Designing an antibody against an XRE family transcriptional regulator

How does an antibody grip a helical surface where oily side chains lie among charged and polar ones? Covering a hydrophobic group is usually favorable, but covering a polar group strips away its water, a cost that a new partner must repay. That is the problem posed by this site on an XRE family transcriptional regulator from Corynebacterium.

Target sequence: MTVNEKRGGDSVSYAVKVKREQMNELRRLTRKNETEMAKTIGVSRGTYRRAMEGENVSAAFIAGASLGFQVPFDSLFYTVETATKQAA

Starting antibody Fv: VH: QVQLVQSGGGLVQPGGSLRVSCAASGFTSSDYYMDWVRQAPGKGFEWVGRSLAKLLGYTTEYAASVRGRFTISRHTSEDLLYLELNTVKTEDTAVYFCARIQIIDSDSGRVQLSLDIWGQGTMVTVSS VL: DIQMTQSPSSVSASVGDRVIITCRASQGINNNLAWYQQKPGRAPRLLIYDASTLQSGVPSRFSGRGSGTEFTLTINSLQPEDFATYYCQQSSRYPTTFGGGTKVEIK

Backbone model:
């Protein structure tokens, strides 16, 4: 999930990423394989894999994990601030 | 011989503070999610909060009625769970139970959380 | 929050009777329902999880049924030790919530 905000002459974007270590420990705790983790979250295995590799996650991913594993946001996710001017 | 043994509790004035403790025996409590649940005299149950397992950083969550006033914590080296009640109100009068969460896979792929082991309960009375 | 409504609030029955307790969720909770038994002055005991699965050590006279929004707990032959209050609990969505309880009294 990404939220954009104006700030001076540059834009600032916010995104959400998975805490990879915490997601892996949750997998071990629940004794699930990668496909079963994706099913619990309600996403494809490919989407799960890309999230675990550092891709930003969607609101649907966040809601699916929170409901599927019954954990609060900050147990599995963190926010990042990104600056879009860097593409110059 | 899996059990949860609680201690603490008692009488406290409105606005005061109190700590309830919960000791696990027969299992390693750091491997489990743990809940606090309360039951007012003659009433049903209200969930108070949850501590996730150690591997998930003991992350906590609270019911709206207690958020900002109550704190759940774990002892760093013992199988102990704490509930600190701060700024207490008469509405907080209840028997407080700690409970171990059983994580169950379901056919839908979601996990289910049930309370398979309960402590004996600790009475907290908030009265002037 | 998901409201859990139990009925009846109390029931008076004889040993050997079949007792049925109903729990209704305000939103769909799939099979994410547990049943607990609590005797006066004691901690609750988990009876059933996943709507219909008996916890280890629970007598087979207890059974659970339902999915979605409507669930029942059945005691097929009430025994003297079944005097208690029974509670349902949903764990589908934060915060987890409990029904108001059904007190089973023996005549």

Antibody residues carry the label VH or VL, and numbering is sequential along each chain rather than by an antibody scheme. All structures and effects described here come from computation, and none was measured in an experiment. Each variant is compared with the parent sequence, meaning the best design up to that point.

What happens with VH Y33->F, which removes a hydroxyl from CDR-H1? The model cannot place the starting antibody reliably, so the tyrosine has no known contacts.

Result: Predicted binding is much stronger, and this variant becomes the parent sequence. The complex now takes a definite shape, with VH F33 against target V71. A purely hydrophobic ring probably suits this neighbor better than one with a hydroxyl to satisfy.

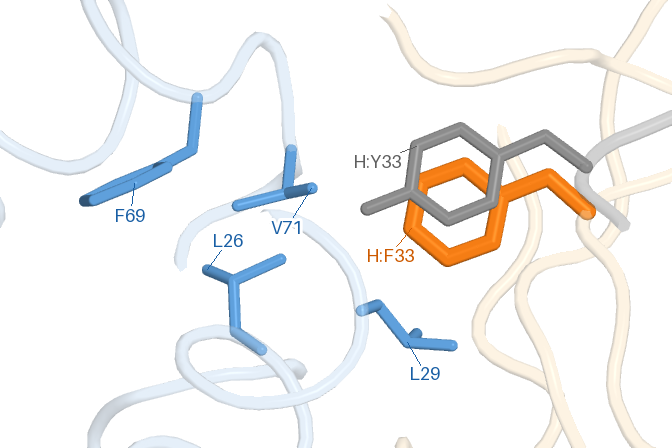
VH Y33->F near target L26, L29, F69 and V71, with the old side chain gray, the new one orange and target residues blue. Dashes in these pictures mark polar contacts in a single prediction; only those that persist from model to model count as bonds in the text.

How does VH L113->D fare? This CDR-H3 leucine rests against target Q70.

Result: Computed binding goes down sharply, and the leucine stays. The model no longer finds a dependable arrangement for the complex. A short, charged side chain is probably costly to shield from water here, and it covers less of the target.

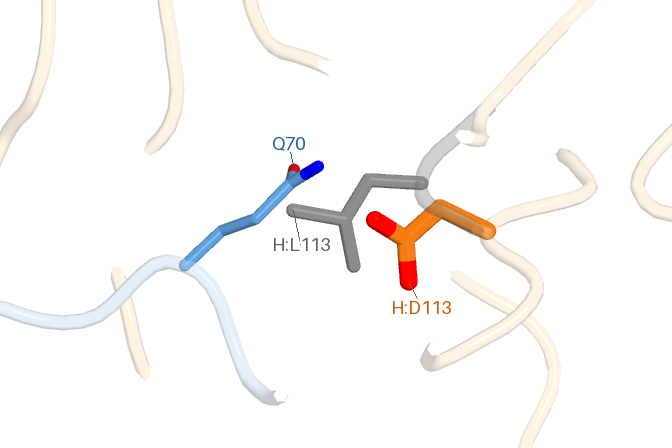
VH L113->D beside target Q70.

Does branching matter in VH I103->L? The isoleucine, also in CDR-H3, lies against target T30.

Result: The modelled interaction gets weaker, so the mutation is dropped. Leucine loses the T30 contact and only grazes target L29. Since the two side chains are similar in size and oiliness, shape is the likely cause: isoleucine branches closer to the backbone.

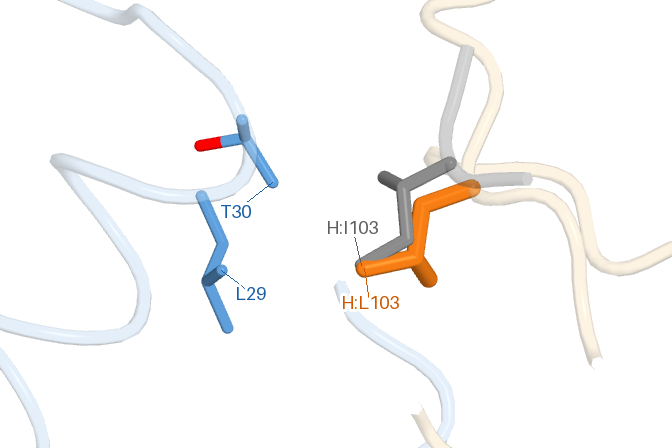
VH I103->L near target L29 and T30.

What comes of pairing VH Q102->D in CDR-H3 with VL P95->S in CDR-L3? Neither original residue keeps up a contact with the target.

Result: The predicted effect is negative, and neither mutation is kept. The replacements also make no lasting contact, so the interface offers no explanation. A change in loop shape is possible, but the two mutations cannot be judged separately.

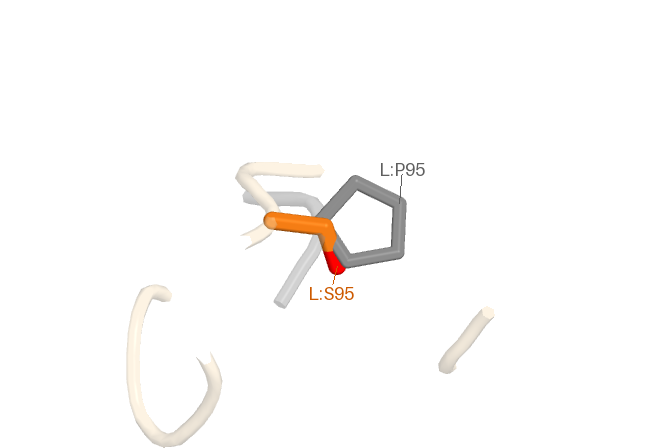
VL P95->S, with no target residue close enough to be drawn.

What does VL S91->L do? This CDR-L3 serine hydrogen bonds to target Q70 through its backbone.

Result: The variant is less likely to bind, by the model, and the serine remains. Yet the backbone bond survives. VH R110 also gains a hydrogen bond to the backbone of target L67, while VL Y94 settles against target Q70 and bonds to its backbone. These contacts do not account for the decline, a reminder that added contacts need not improve a design.

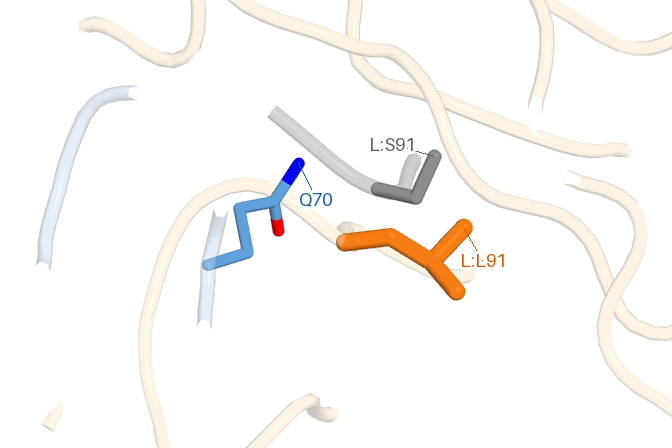
VL S91->L beside target Q70.

How does CDR-H2 respond to VH L56->P? The leucine touches target Q22 and L26, and its backbone hydrogen bonds to Q22.

Result: Predicted binding is weaker, and the parent sequence stands. Proline touches target Q22 and S75 but loses both L26 and the hydrogen bond, plausibly because its ring is short, constrains the backbone and leaves no amide hydrogen. Elsewhere, VH T59 leaves target P72, and VH D31 sits near the like charge of target E25.

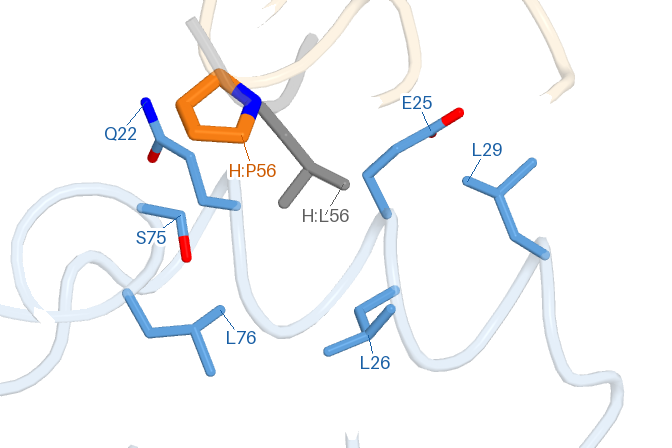
VH L56->P among target Q22, E25, L26, L29, S75 and L76.

What follows from combining VH L55->K with VH G109->N? The CDR-H2 leucine leans on target E25, and the CDR-H3 glycine makes a backbone hydrogen bond to target T40.

Result: Computed binding goes up, and both mutations enter the parent sequence. The lysine still lies against E25, while the asparagine gives up the hydrogen bond and merely brushes target K39, T40 and G68. A positive charge beside a glutamate could help, but no salt bridge appears, and neither mutation can be credited alone.

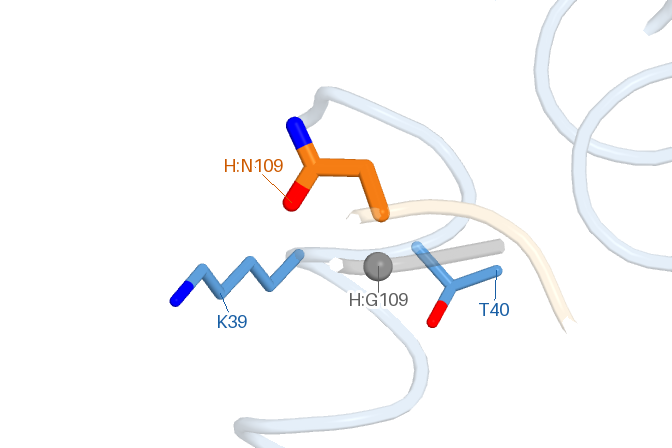
VH G109->N near target K39 and T40.

What about VH F33->K together with VH K55->S? In the parent sequence, the phenylalanine contacts target L29 and V71, and the lysine contacts target E25.

Result: The modelled interaction gets far weaker, and both mutations are discarded. The antibody can no longer be positioned with any certainty. Putting a charge among hydrophobic residues is a plausible cause, though shortening the side chain beside E25 may also contribute.

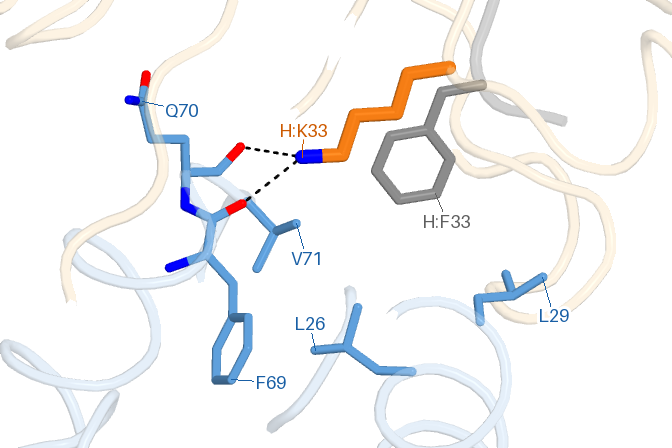
VH F33->K near target L26, L29, F69, Q70 and V71.

What is the effect of VL R93->N? This CDR-L3 arginine makes only glancing contact with target Q70.

Result: Predicted binding is about the same, and the arginine is retained. Asparagine touches Q70 just as lightly, which suggests that neither length nor charge matters much here.

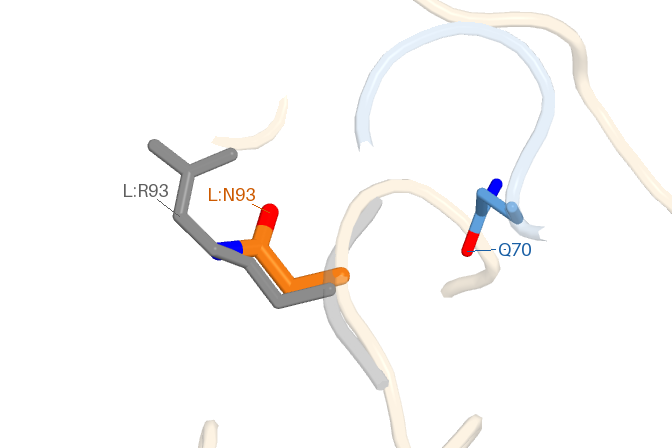
VL R93->N beside target Q70.

How does the neighboring mutation, VL Y94->R, turn out? The tyrosine likewise only skims target Q70.

Result: This variant is more likely to bind, by the model, and becomes the parent sequence. Arginine lies along target Q70 and V71, probably because its long, flexible chain can follow a surface that the rigid ring hardly meets. The gain comes even though VH I103 loses its contact with target T30 and VH L113 loosens from Q70.

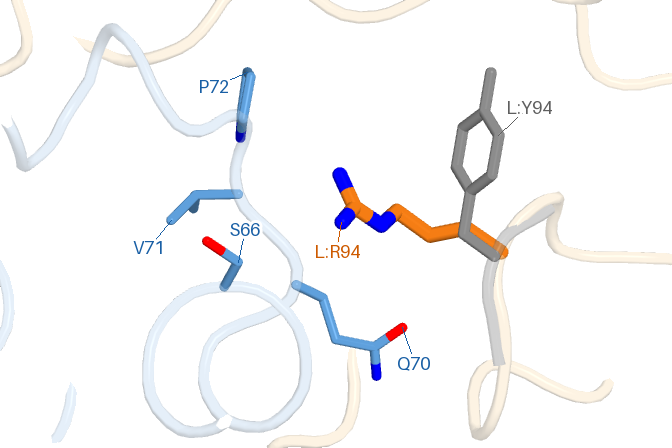
VL Y94->R near target S66, Q70, V71 and P72.

What does VH L56->N bring? The leucine still contacts target Q22 and L26 and holds its backbone bond to Q22.

Result: The predicted effect is strongly negative, so leucine is kept. Asparagine loses the hydrogen bond and has only faint contact with target Q22, E25, L26 and L29. Its short, polar side chain seems a poor match for L26.

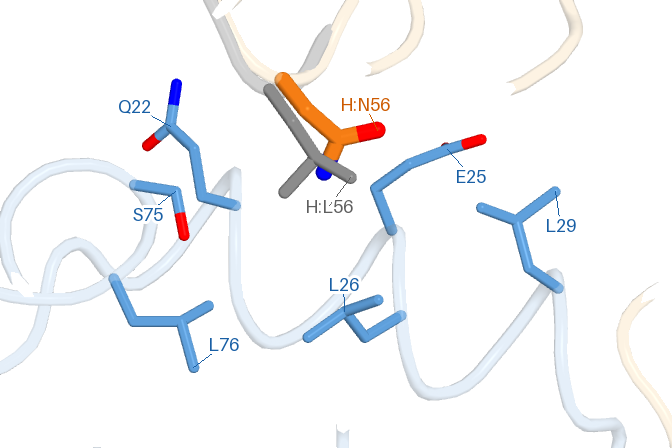
VH L56->N among target Q22, E25, L26, L29, S75 and L76.

And VH L56->M, replacing that same leucine against target Q22 and L26?

Result: Computed binding hardly moves, and the parent sequence is unchanged. Methionine preserves both contacts and the backbone bond, and also reaches target E25. Taken with proline and asparagine, this suggests a need for a fairly long hydrophobic side chain on an ordinary backbone.

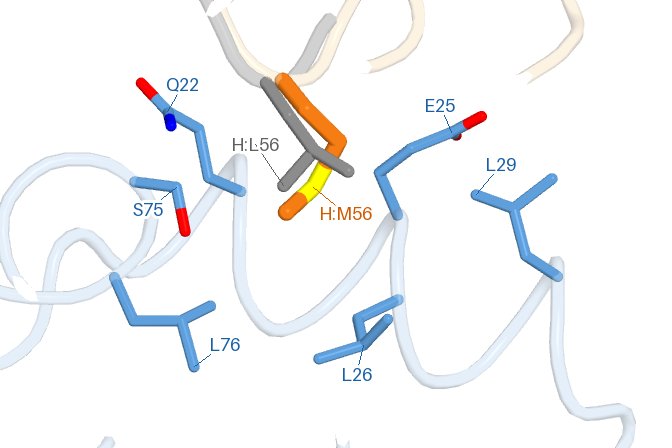
VH L56->M among target Q22, E25, L26, L29, S75 and L76.

What happens when VL S91->F introduces a ring? The serine's link to the target is still its backbone bond to Q70.

Result: The predicted effect is neutral, and the serine stays. The bond persists, while changes elsewhere may offset each other. VH I103 regains target T30 and VH N109 makes a backbone bond to target T40, but VH D105 loses its contact and salt bridge with target K32.

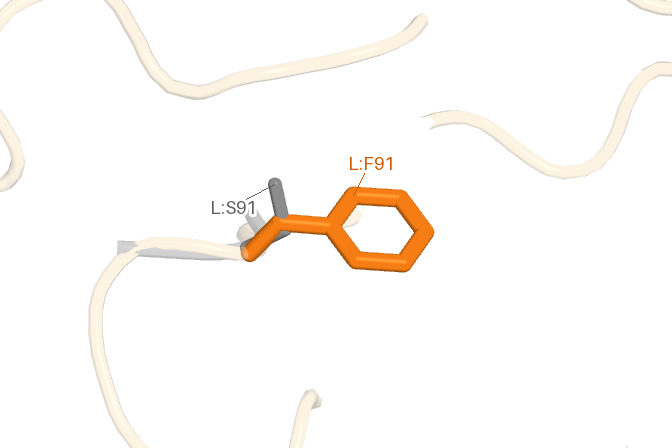
VL S91->F, with no target residue close enough to be drawn.

How does VH L113->Y compare? In the current parent sequence, this leucine only just reaches target Q70.

Result: The modelled interaction gets stronger, and the tyrosine is carried forward. It hydrogen bonds to the backbone of target F69. Nearby, VH I103 and VH V111 close onto target T30 and VL R94 bonds to target S66, although VH D105 draws away from target K32. Tyrosine probably offers what aspartate could not: uncharged bulk, with a polar tip that reaches a partner.

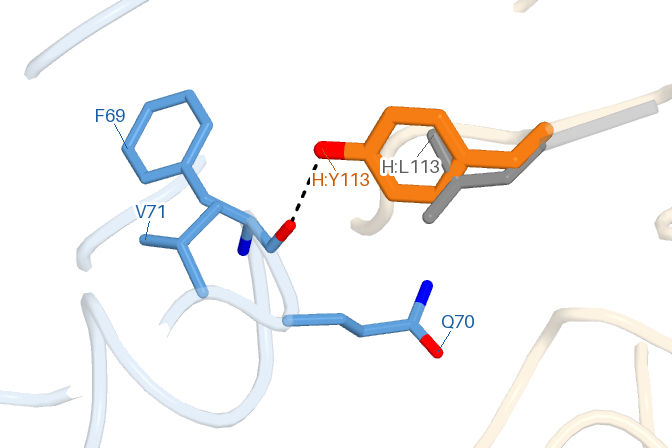
VH L113->Y near target F69, Q70 and V71.

What does VL S91->L do in this updated background? The serine again bonds to target Q70 through its backbone.

Result: Predicted binding is essentially unchanged, and the mutation is not adopted. The bond holds, VH T59 picks up target D74, and VH F33 loses target V71. The same mutation was unfavorable earlier, so its effect appears to depend on the surrounding sequence.

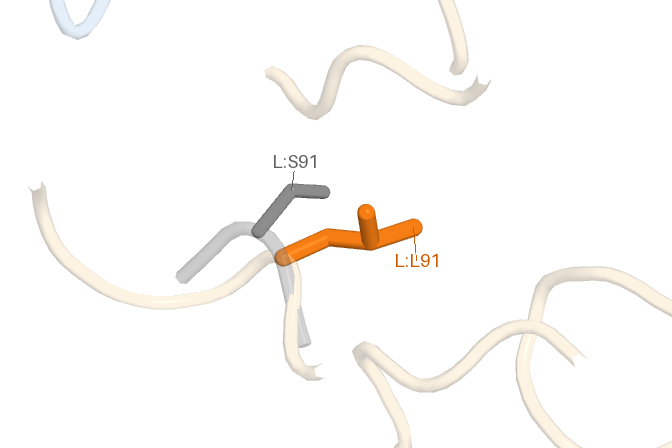
VL S91->L, with no target residue close enough to be drawn.

What about VL S91->T, which adds a methyl group to that serine, whose backbone meets target Q70?

Result: Computed binding stays about level, and serine remains. VH F33 again slips off target V71, but the bond to Q70 is intact. It survives every substitution tried here, as befits a bond made by the backbone.

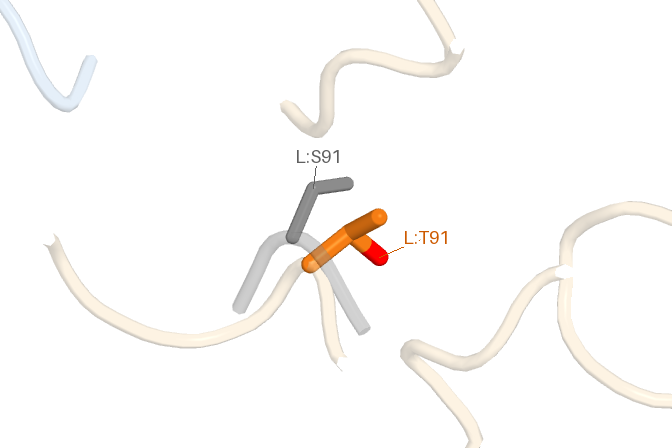
VL S91->T, with no target residue close enough to be drawn.

The best design overall carries VH Y33->F, VH L55->K, VH G109->N, VH L113->Y and VL Y94->R. Its predicted binding is far stronger than that of the starting antibody, and its interface is modelled with confidence.

Final sequence: VH: QVQLVQSGGGLVQPGGSLRVSCAASGFTSSDYFMDWVRQAPGKGFEWVGRSLAKKLGYTTEYAASVRGRFTISRHTSEDLLYLELNTVKTEDTAVYFCARIQIIDSDSNRVQYSLDIWGQGTMVTVSS VL: DIQMTQSPSSVSASVGDRVIITCRASQGINNNLAWYQQKPGRAPRLLIYDASTLQSGVPSRFSGRGSGTEFTLTINSLQPEDFATYYCQQSSRRPTTFGGGTKVEIK

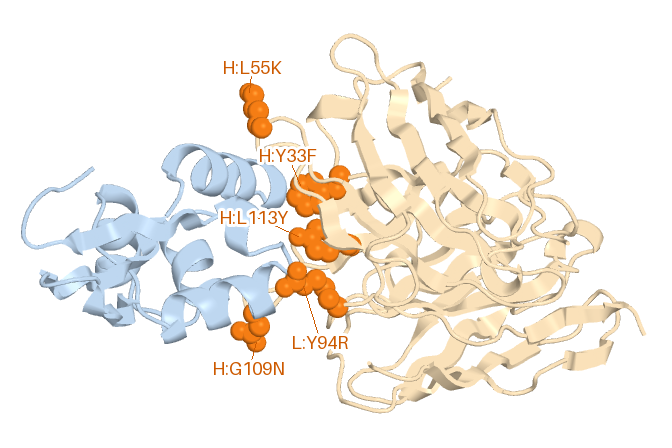
The whole final complex, with the target pale blue, the antibody pale orange and the side chains that differ from the start as orange spheres.

So what does this target want? The predictions favor hydrophobic side chains of the right shape along its helical face: phenylalanine at VH 33 against target L29 and V71, isoleucine at VH 103 against target L29 and T30, and leucine or methionine at VH 56 by target Q22. VH L52, T59 and E61 surround target P72, though they were not varied. Lysine at VH 55, beside target E25, and asparagine at VH 109 are supported only as a pair.

Around target S66 to V71, the predictions favor long side chains that can hydrogen bond. Tyrosine at VH 113 reaches the backbone of target F69, and arginine at VL 94 reaches target S66 and the backbone of V71. The antibody's own backbone bonds to target Q70 at VH 111, VL 91 and VL 93, and the substitutions tried at those VL positions bring no predicted gain.

The predictions argue against aspartate at VH 113, proline or asparagine at VH 56, and leucine at VH 103. They also disfavor lysine at VH 33 combined with serine at VH 55, and aspartate at VH 102 combined with serine at VL 95. The pattern they favor is to keep hydrophobic contacts snug and to place polar groups where a partner is within reach.